# Design review: a minibinder for bacterial Asp/Glu racemase

Target, bacterial Asp/Glu racemase: MRYGWRARIGHIAPAILDTSAEEFRKLLPDGVLHVGLTISEPIQTLGAEQAAAAFERMVEAGKRLAREQVDAIVCGGAPVALSRGPNGDAELADLLRRETGLPVVTANGAVVDALQLLGARSLVAVSPFLESRNQEIGKFLAASGFRVLATRGLGLVNNIDFATQSAEAAYDLARQTAAAHPEAEAIYIACPRWPVVDIIAALEADTGKPVVAAAAAMVWGALRALGIGKSRPGYGRLLESLRSSAAPPAGRGL

Starting minibinder: MKTNLTKEQAKQEILQYAKESYEASEKILKTMAENLEKLIKDYFANPSKGNMRQFLINAKDIFSDTQNYLKAVIIRFQLQSREALLAIPK

In silico complex, binder last:
Amino acid sequence: MRYGWRARIGHIAPAILDTSAEEFRKLLPDGVLHVGLTISEPIQTLGAEQAAAAFERMVEAGKRLAREQVDAIVCGGAPVALSRGPNGDAELADLLRRETGLPVVTANGAVVDALQLLGARSLVAVSPFLESRNQEIGKFLAASGFRVLATRGLGLVNNIDFATQSAEAAYDLARQTAAAHPEAEAIYIACPRWPVVDIIAALEADTGKPVVAAAAAMVWGALRALGIGKSRPGYGRLLESLRSSAAPPAGRGL
Amino acid sequence: MKTNLTKEQAKQEILQYAKESYEASEKILKTMAENLEKLIKDYFANPSKGNMRQFLINAKDIFSDTQNYLKAVIIRFQLQSREALLAIPK
């Protein structure tokens, strides 16, 4: 078998140190190639000017991935998109779709779609971030129609701290937060650079709740957009939902 | 969250987790064997299908799926054992 015989997924990441690429490789089924491109910015704090410049580089990265003939584009960098306001995800997606003619999945868009597929109306969210970013995540999810019962974070700021944070820390924080809110219908683990996909299945088994991790939602969204009814098992209910597809054509509104 | 386990209590919990991991792994391997047997029988029951490539793809998928399910069992055992060990006072 050749690499990419099923599909090639372009992945835009905001920073050079990008553990989300490794998470993608764990989740993608055989024959689906990850084609990563970072915008190569040291992002410790994003001001308005840095966020605008990063947005423009994300658009250019997507066009470069299209020239490499990827089949779909997945955009990381949710804070960059949100820096343009509540419609920033939609703006990025629409611009890239227009410029490339490809399906485009954003991190926040994929999370909303995943939670909706799972039938969740209420949730708890955990992240590696400071409280101010947790509040932004909560506002976004509330504006998307979810009842956000709690947001909890680790208080970290720098990309290196997210990327090197343990999956066990996410497992512990998510379990504790879910236990404090037994009525929550789902658990969201924010930040695709937090390497957590390995603990999704255990967290679901131990809490009885579906778990949406950001990287898993992005992979799920890309596979769904391409009509790929195959995923690697063992990574939770979200990705397992793709395995029941009888492979209708990709353009049927998955 | 567990707290204040004795070393013997933590040991007994981890032994129970190991037993559960073994039982889950046995079920996973039995399912792999059944799926592979069915795949082989289906291929040789109708050789006129003539699609050796699809048979090999499906066989690879059965083994790959099994590997991922066994990985999930191992990770859950590690998380459960870590919690029990951290519950031992210093």

All structures and binding outcomes here are computed predictions, not laboratory measurements.

## The target loop around R232

The complex with the binder bearing N68D/Y69Q is predicted to be tighter than with the starting design. Both positions lie on the binder's second helix. N68 rests against target P233, whereas D68 forms a salt bridge with target R232 and lies against Y235. Q69 keeps the tyrosine's contact with target P233 but gives up G234, which binder A72 now meets. Binder K60 also settles against target D30, while binder D61 loses its salt bridge to target K230.

A carboxylate beside an arginine is a plausible source of the gain, but this variant cannot separate the two substitutions. Both carry forward into the current lead.

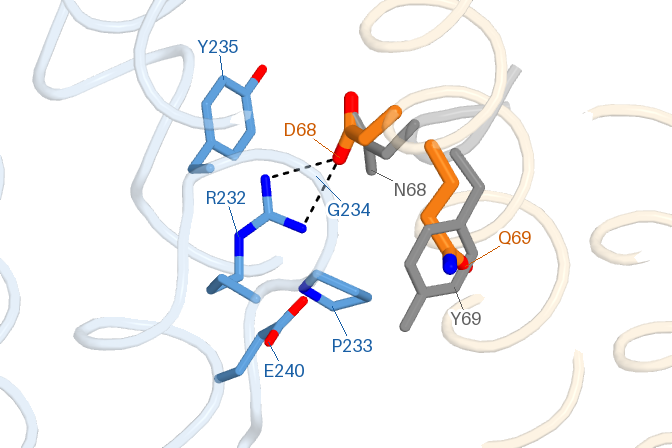
N68D/Y69Q beside target R232, P233, G234 and Y235, with old side chains in gray, new ones in orange and target residues in blue. In every panel, a dashed line is a polar contact in that particular model; the text follows the consensus of the predictions, so the two can differ.

For D68M/A72W, the predicted change in binding is a large decrease. In the current lead, D68 pairs with target R232 and A72 sits against target G234. The variant has no reliable modelled placement, so its contacts are unknown. Methionine removes a charge and tryptophan may be too bulky for alanine's space, so either could be responsible.

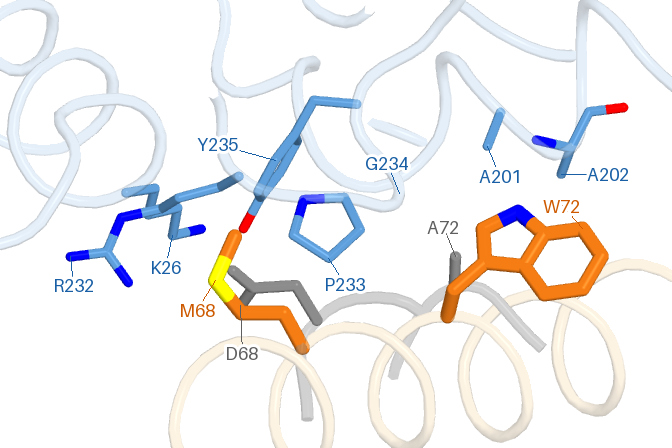
D68M/A72W with target K26, A201, A202 and the loop from R232 to Y235.

The D68S variant is predicted to bind about as well as the current lead. Serine gives up the contacts with target R232 and Y235, but lies against target P233 and hydrogen bonds to its backbone. Farther along the helix, binder I75 loses contact with target I199. The new hydrogen bond may offset these losses, suggesting that a salt bridge at position 68 is replaceable. The lead keeps D68.

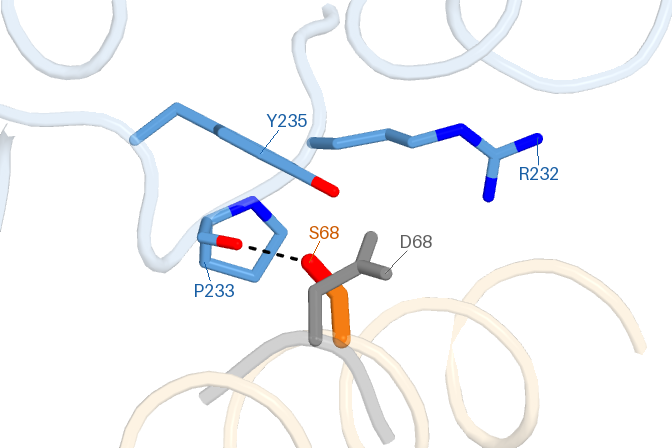
D68S with target R232, P233 and Y235.

## Charged contacts along the second helix

The takeaway for D61Y/L79V is that predicted binding deteriorates sharply. Binder D61 forms a salt bridge with target R6 and touches K230, while binder L79 nestles against target E168, Y171 and I199. No trustworthy complex emerges for the variant. Tyrosine cannot supply the negative charge and valine has less reach than leucine, but their separate costs are unknown.

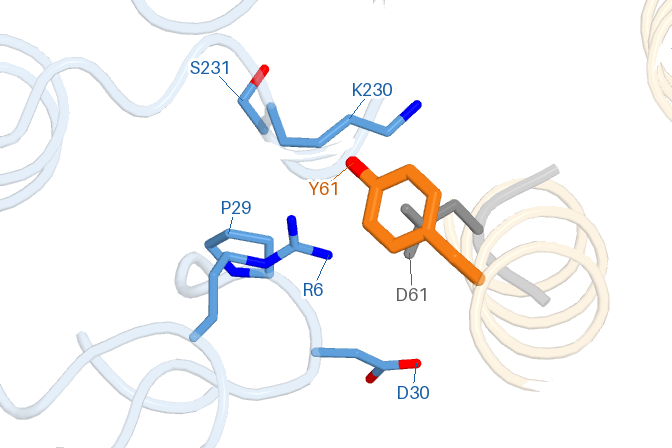
D61Y with target R6, P29, D30, K230 and S231.

D65F appears highly detrimental to modelled binding. In the current lead, D65 forms salt bridges with target K230 and R232 and rests on P233. With phenylalanine, the binder cannot be placed with confidence. The likely explanation is that a large, uncharged ring is a poor replacement for a compact acid between basic side chains.

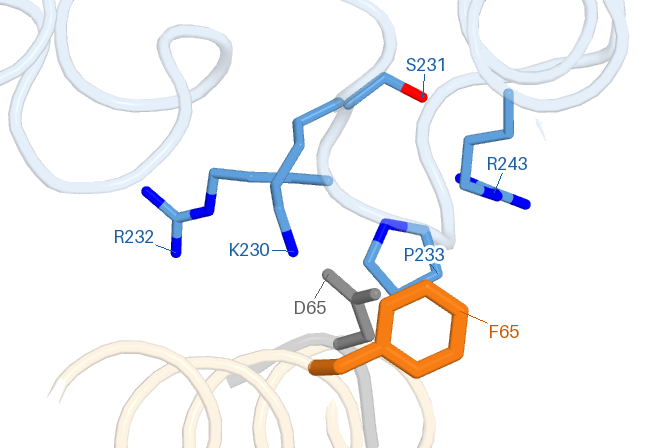
D65F with target K230, S231, R232, P233 and R243.

With K60G/R82I, the predicted complex is much looser than with the current lead. Binder K60 normally pairs with target D30, and binder R82 pairs with target D172 while leaning on E168. The variant removes positive charges at widely separated points on the helix and yields no dependable bound structure. This result alone cannot assign the loss to either substitution.

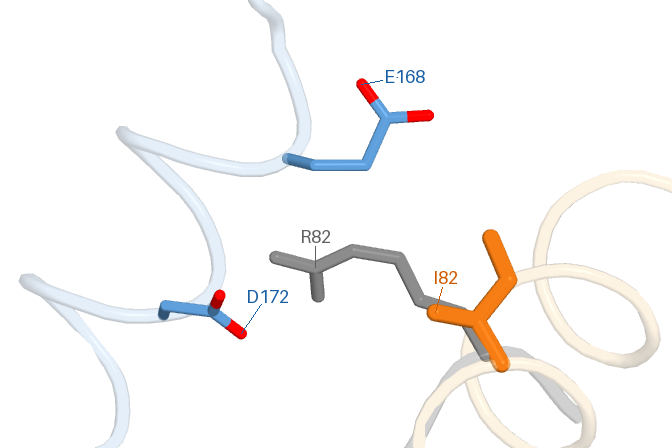
R82I with target E168 and D172.

## The binder's N-terminus and the surface near target D30

The M1L variant is predicted to be a stronger binder than the current lead. In the binder's opening loop, methionine only grazes target R175 and Q176, whereas leucine packs against Q176. Its branched, less flexible side chain may settle more readily on this target helix. M1L joins N68D/Y69Q in the current lead.

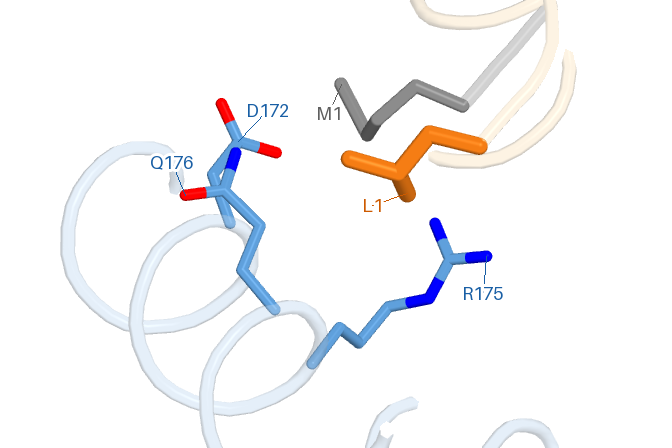
Binder substitution M1L with target D172, R175 and Q176.

For K60G alone, the computed change in binding is a large decrease. Lysine both lies against target D30 and forms a salt bridge with it, while glycine makes no lasting contact with the target. Glycine may also destabilize the binder's helix. This substitution could therefore account for the K60G/R82I result, although that does not show R82I to be harmless.

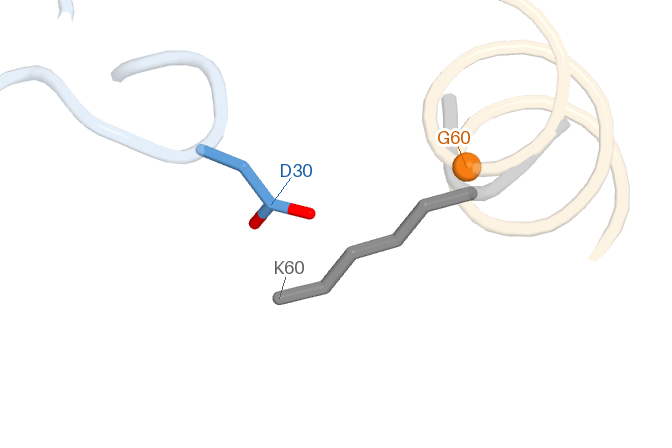
K60G with target D30.

## Side-chain packing along the second helix

The Q12E/I75V variant is about level with the current lead in predicted binding. Position 12, on the binder's first helix, has no persistent target contact as either glutamine or glutamate. I75 touches target D198 and I199, and the shorter valine retains only I199. That remaining hydrophobic contact may be sufficient. Neither substitution is carried forward.

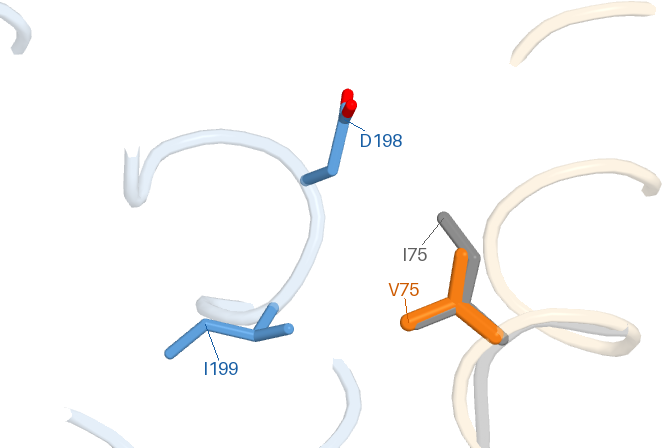
I75V with target D198 and I199.

With I57Y/Q69F, the upshot is that predicted binding deteriorates greatly. Binder I57 sits against target M1 and W5; tyrosine keeps W5, loses M1 and hydrogen bonds to target R6. F69 touches target P233, as glutamine does.

The binder also shifts on the target. Its K60 no longer packs against target D30, its D65 trades target R232 for R243, and its D68 moves from target Y235 to P233. The new hydrogen bond apparently cannot pay for this rearrangement, which either substitution might cause.

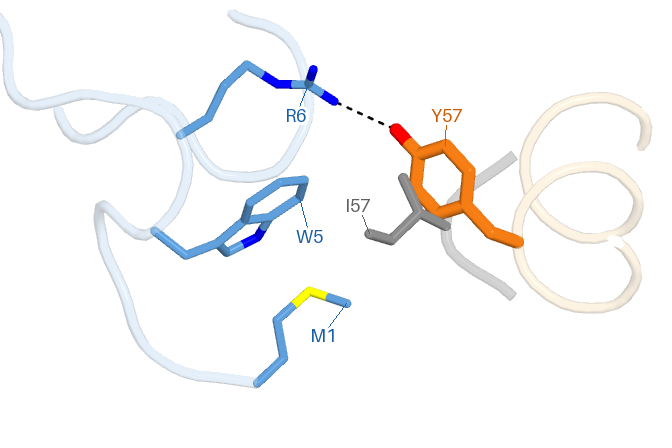
I57Y with target M1, W5 and R6.

D68N appears detrimental to predicted binding. Asparagine is close to aspartate in size but uncharged, and it only brushes the target loop from R232 to Y235. Its salt bridge to R232 is gone, and the contacts of binder D65 with target R232 and binder A72 with target G234 disappear too.

This reversal suggests that N68D contributes to the gain from N68D/Y69Q. Together with the serine variant, it implies that position 68 benefits from a definite polar interaction, whether a salt bridge or a backbone hydrogen bond.

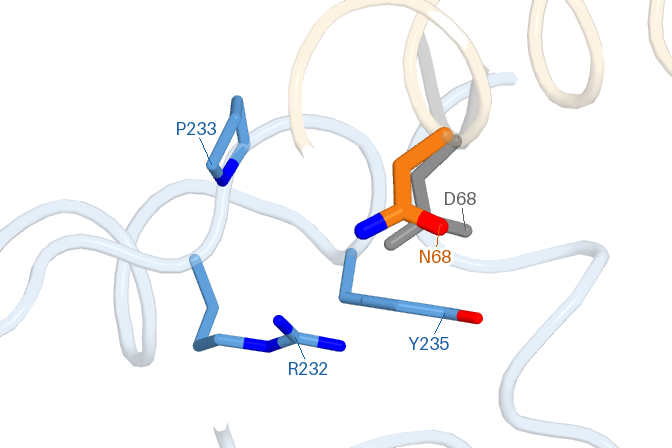
D68N with target R232, P233 and Y235.

The complex formed with D68Y/L79K is expected to be far looser than with the current lead. No reliable binding geometry is available to explain why. Tyrosine removes the charge that pairs with target R232, and lysine puts a charge where leucine meets target Y171 and I199, albeit near acidic E168. Either change may be costly.

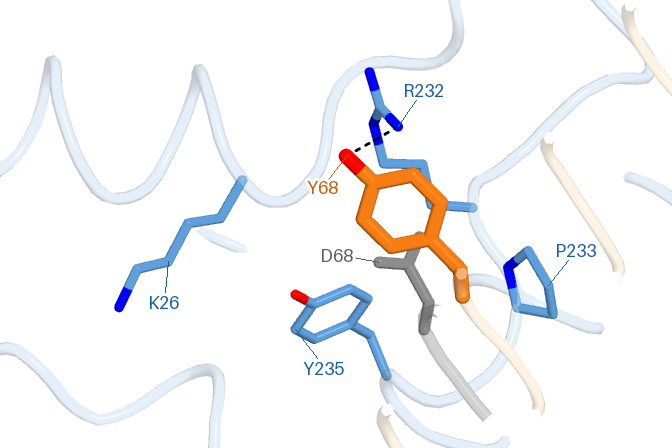
D68Y with target K26, R232, P233 and Y235.

The I57F/I75A variant is modelled as a much weaker binder than the current lead. F57 loses isoleucine's packing against target M1 and W5 and merely skims M1 and L254. A75 loses target I199 and scarcely reaches D198. Binder D61 and D65 also lose their salt bridges to target R6 and R232, respectively, and binder K60 no longer rests against target D30. Poor hydrophobic fit may unsettle the charged contacts between these positions, but neither substitution is tested alone.

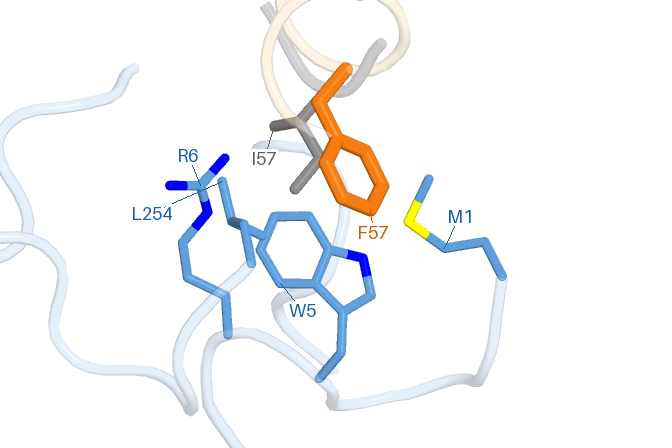
I57F with target M1, W5, R6 and L254.

## The target helices around D172, D198 and D206

The takeaway for Q80R is that predicted binding improves. On the binder's second helix, glutamine hardly reaches target D206, whereas arginine packs against it. Greater length and a positive charge plausibly suit this acidic site, although no salt bridge is modelled. Q80R is carried into the current lead.

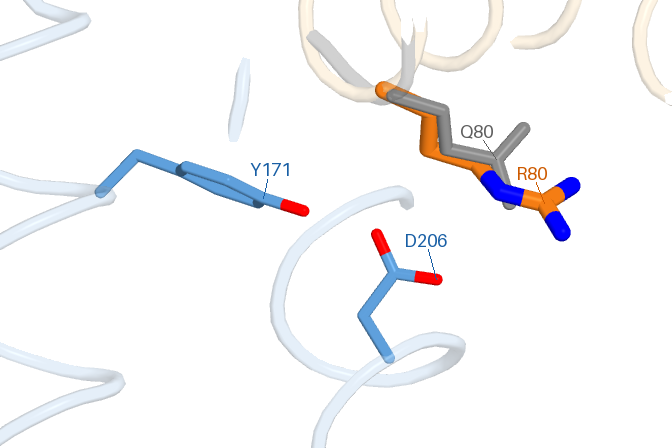
Q80R with target Y171 and D206.

E83Q appears to have little consequence for computed binding. Binder E83 forms a salt bridge with target R175, while glutamine instead hydrogen bonds to target D172. One polar interaction seems to compensate for the other, and the lead retains E83.

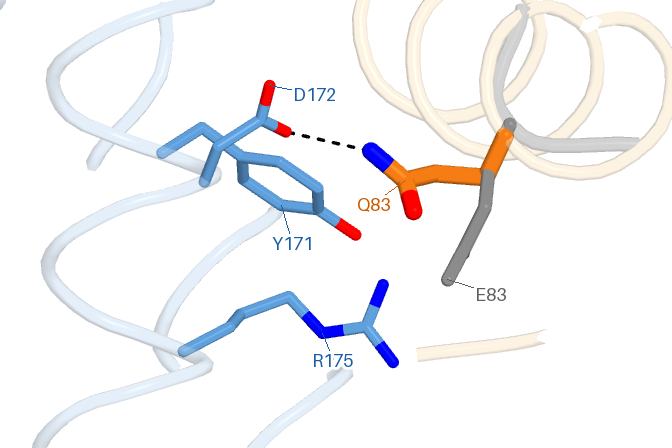
E83Q with target Y171, D172 and R175.

The complex bearing K71H is predicted to be about as tight as that of the current lead. Binder K71 pairs with target D198 but also sits near the positive charge of target K26. Histidine makes only glancing contact with D198. Losing an attraction and relieving a repulsion may roughly cancel, and K71 stays.

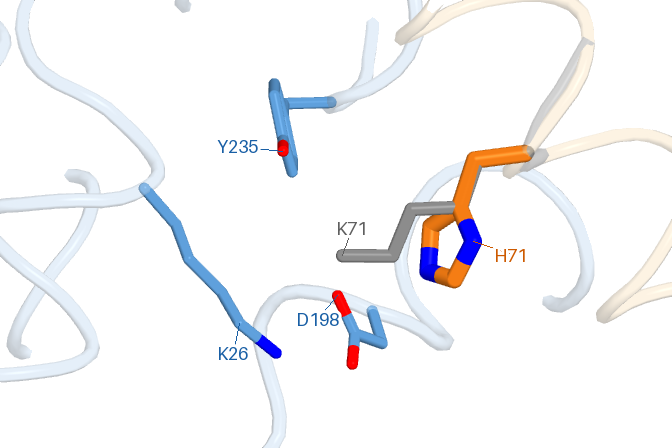
K71H with target K26, D198 and Y235.

## The whole interface

The best design overall carries M1L/N68D/Y69Q/Q80R. Its predicted binding is far better than that of the start, and its interface is modelled with confidence.

Final sequence: LKTNLTKEQAKQEILQYAKESYEASEKILKTMAENLEKLIKDYFANPSKGNMRQFLINAKDIFSDTQDQLKAVIIRFQLRSREALLAIPK

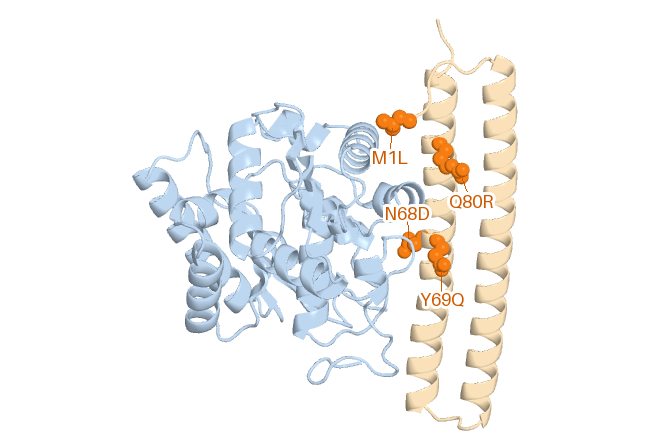
The final complex, with the target in pale blue, the binder in pale orange and side chains that differ from the start as orange spheres.

The predictions favor a binder helix whose charges complement the target's. The clearest cases are lysine at binder position 60, facing target D30, and aspartate at 65, facing target K230 and R232. Position 68 favors a small polar residue that engages the same loop: aspartate or serine, rather than asparagine. Leucine at position 1 and arginine at 80 each improve predicted binding, apparently by packing against target Q176 and D206, respectively.

Binder I57, I75 and L79 supply aliphatic packing, while D61, R76 and R82 pair with target R6, D206 and D172, respectively, though no variant isolates these positions. The predictions tolerate histidine at 71, valine at 75 and glutamine at 83. They argue against glycine at 60 and phenylalanine at 65 and, on the weaker evidence of paired substitutions, against aromatic residues at 57, 61, 68, 69 and 72.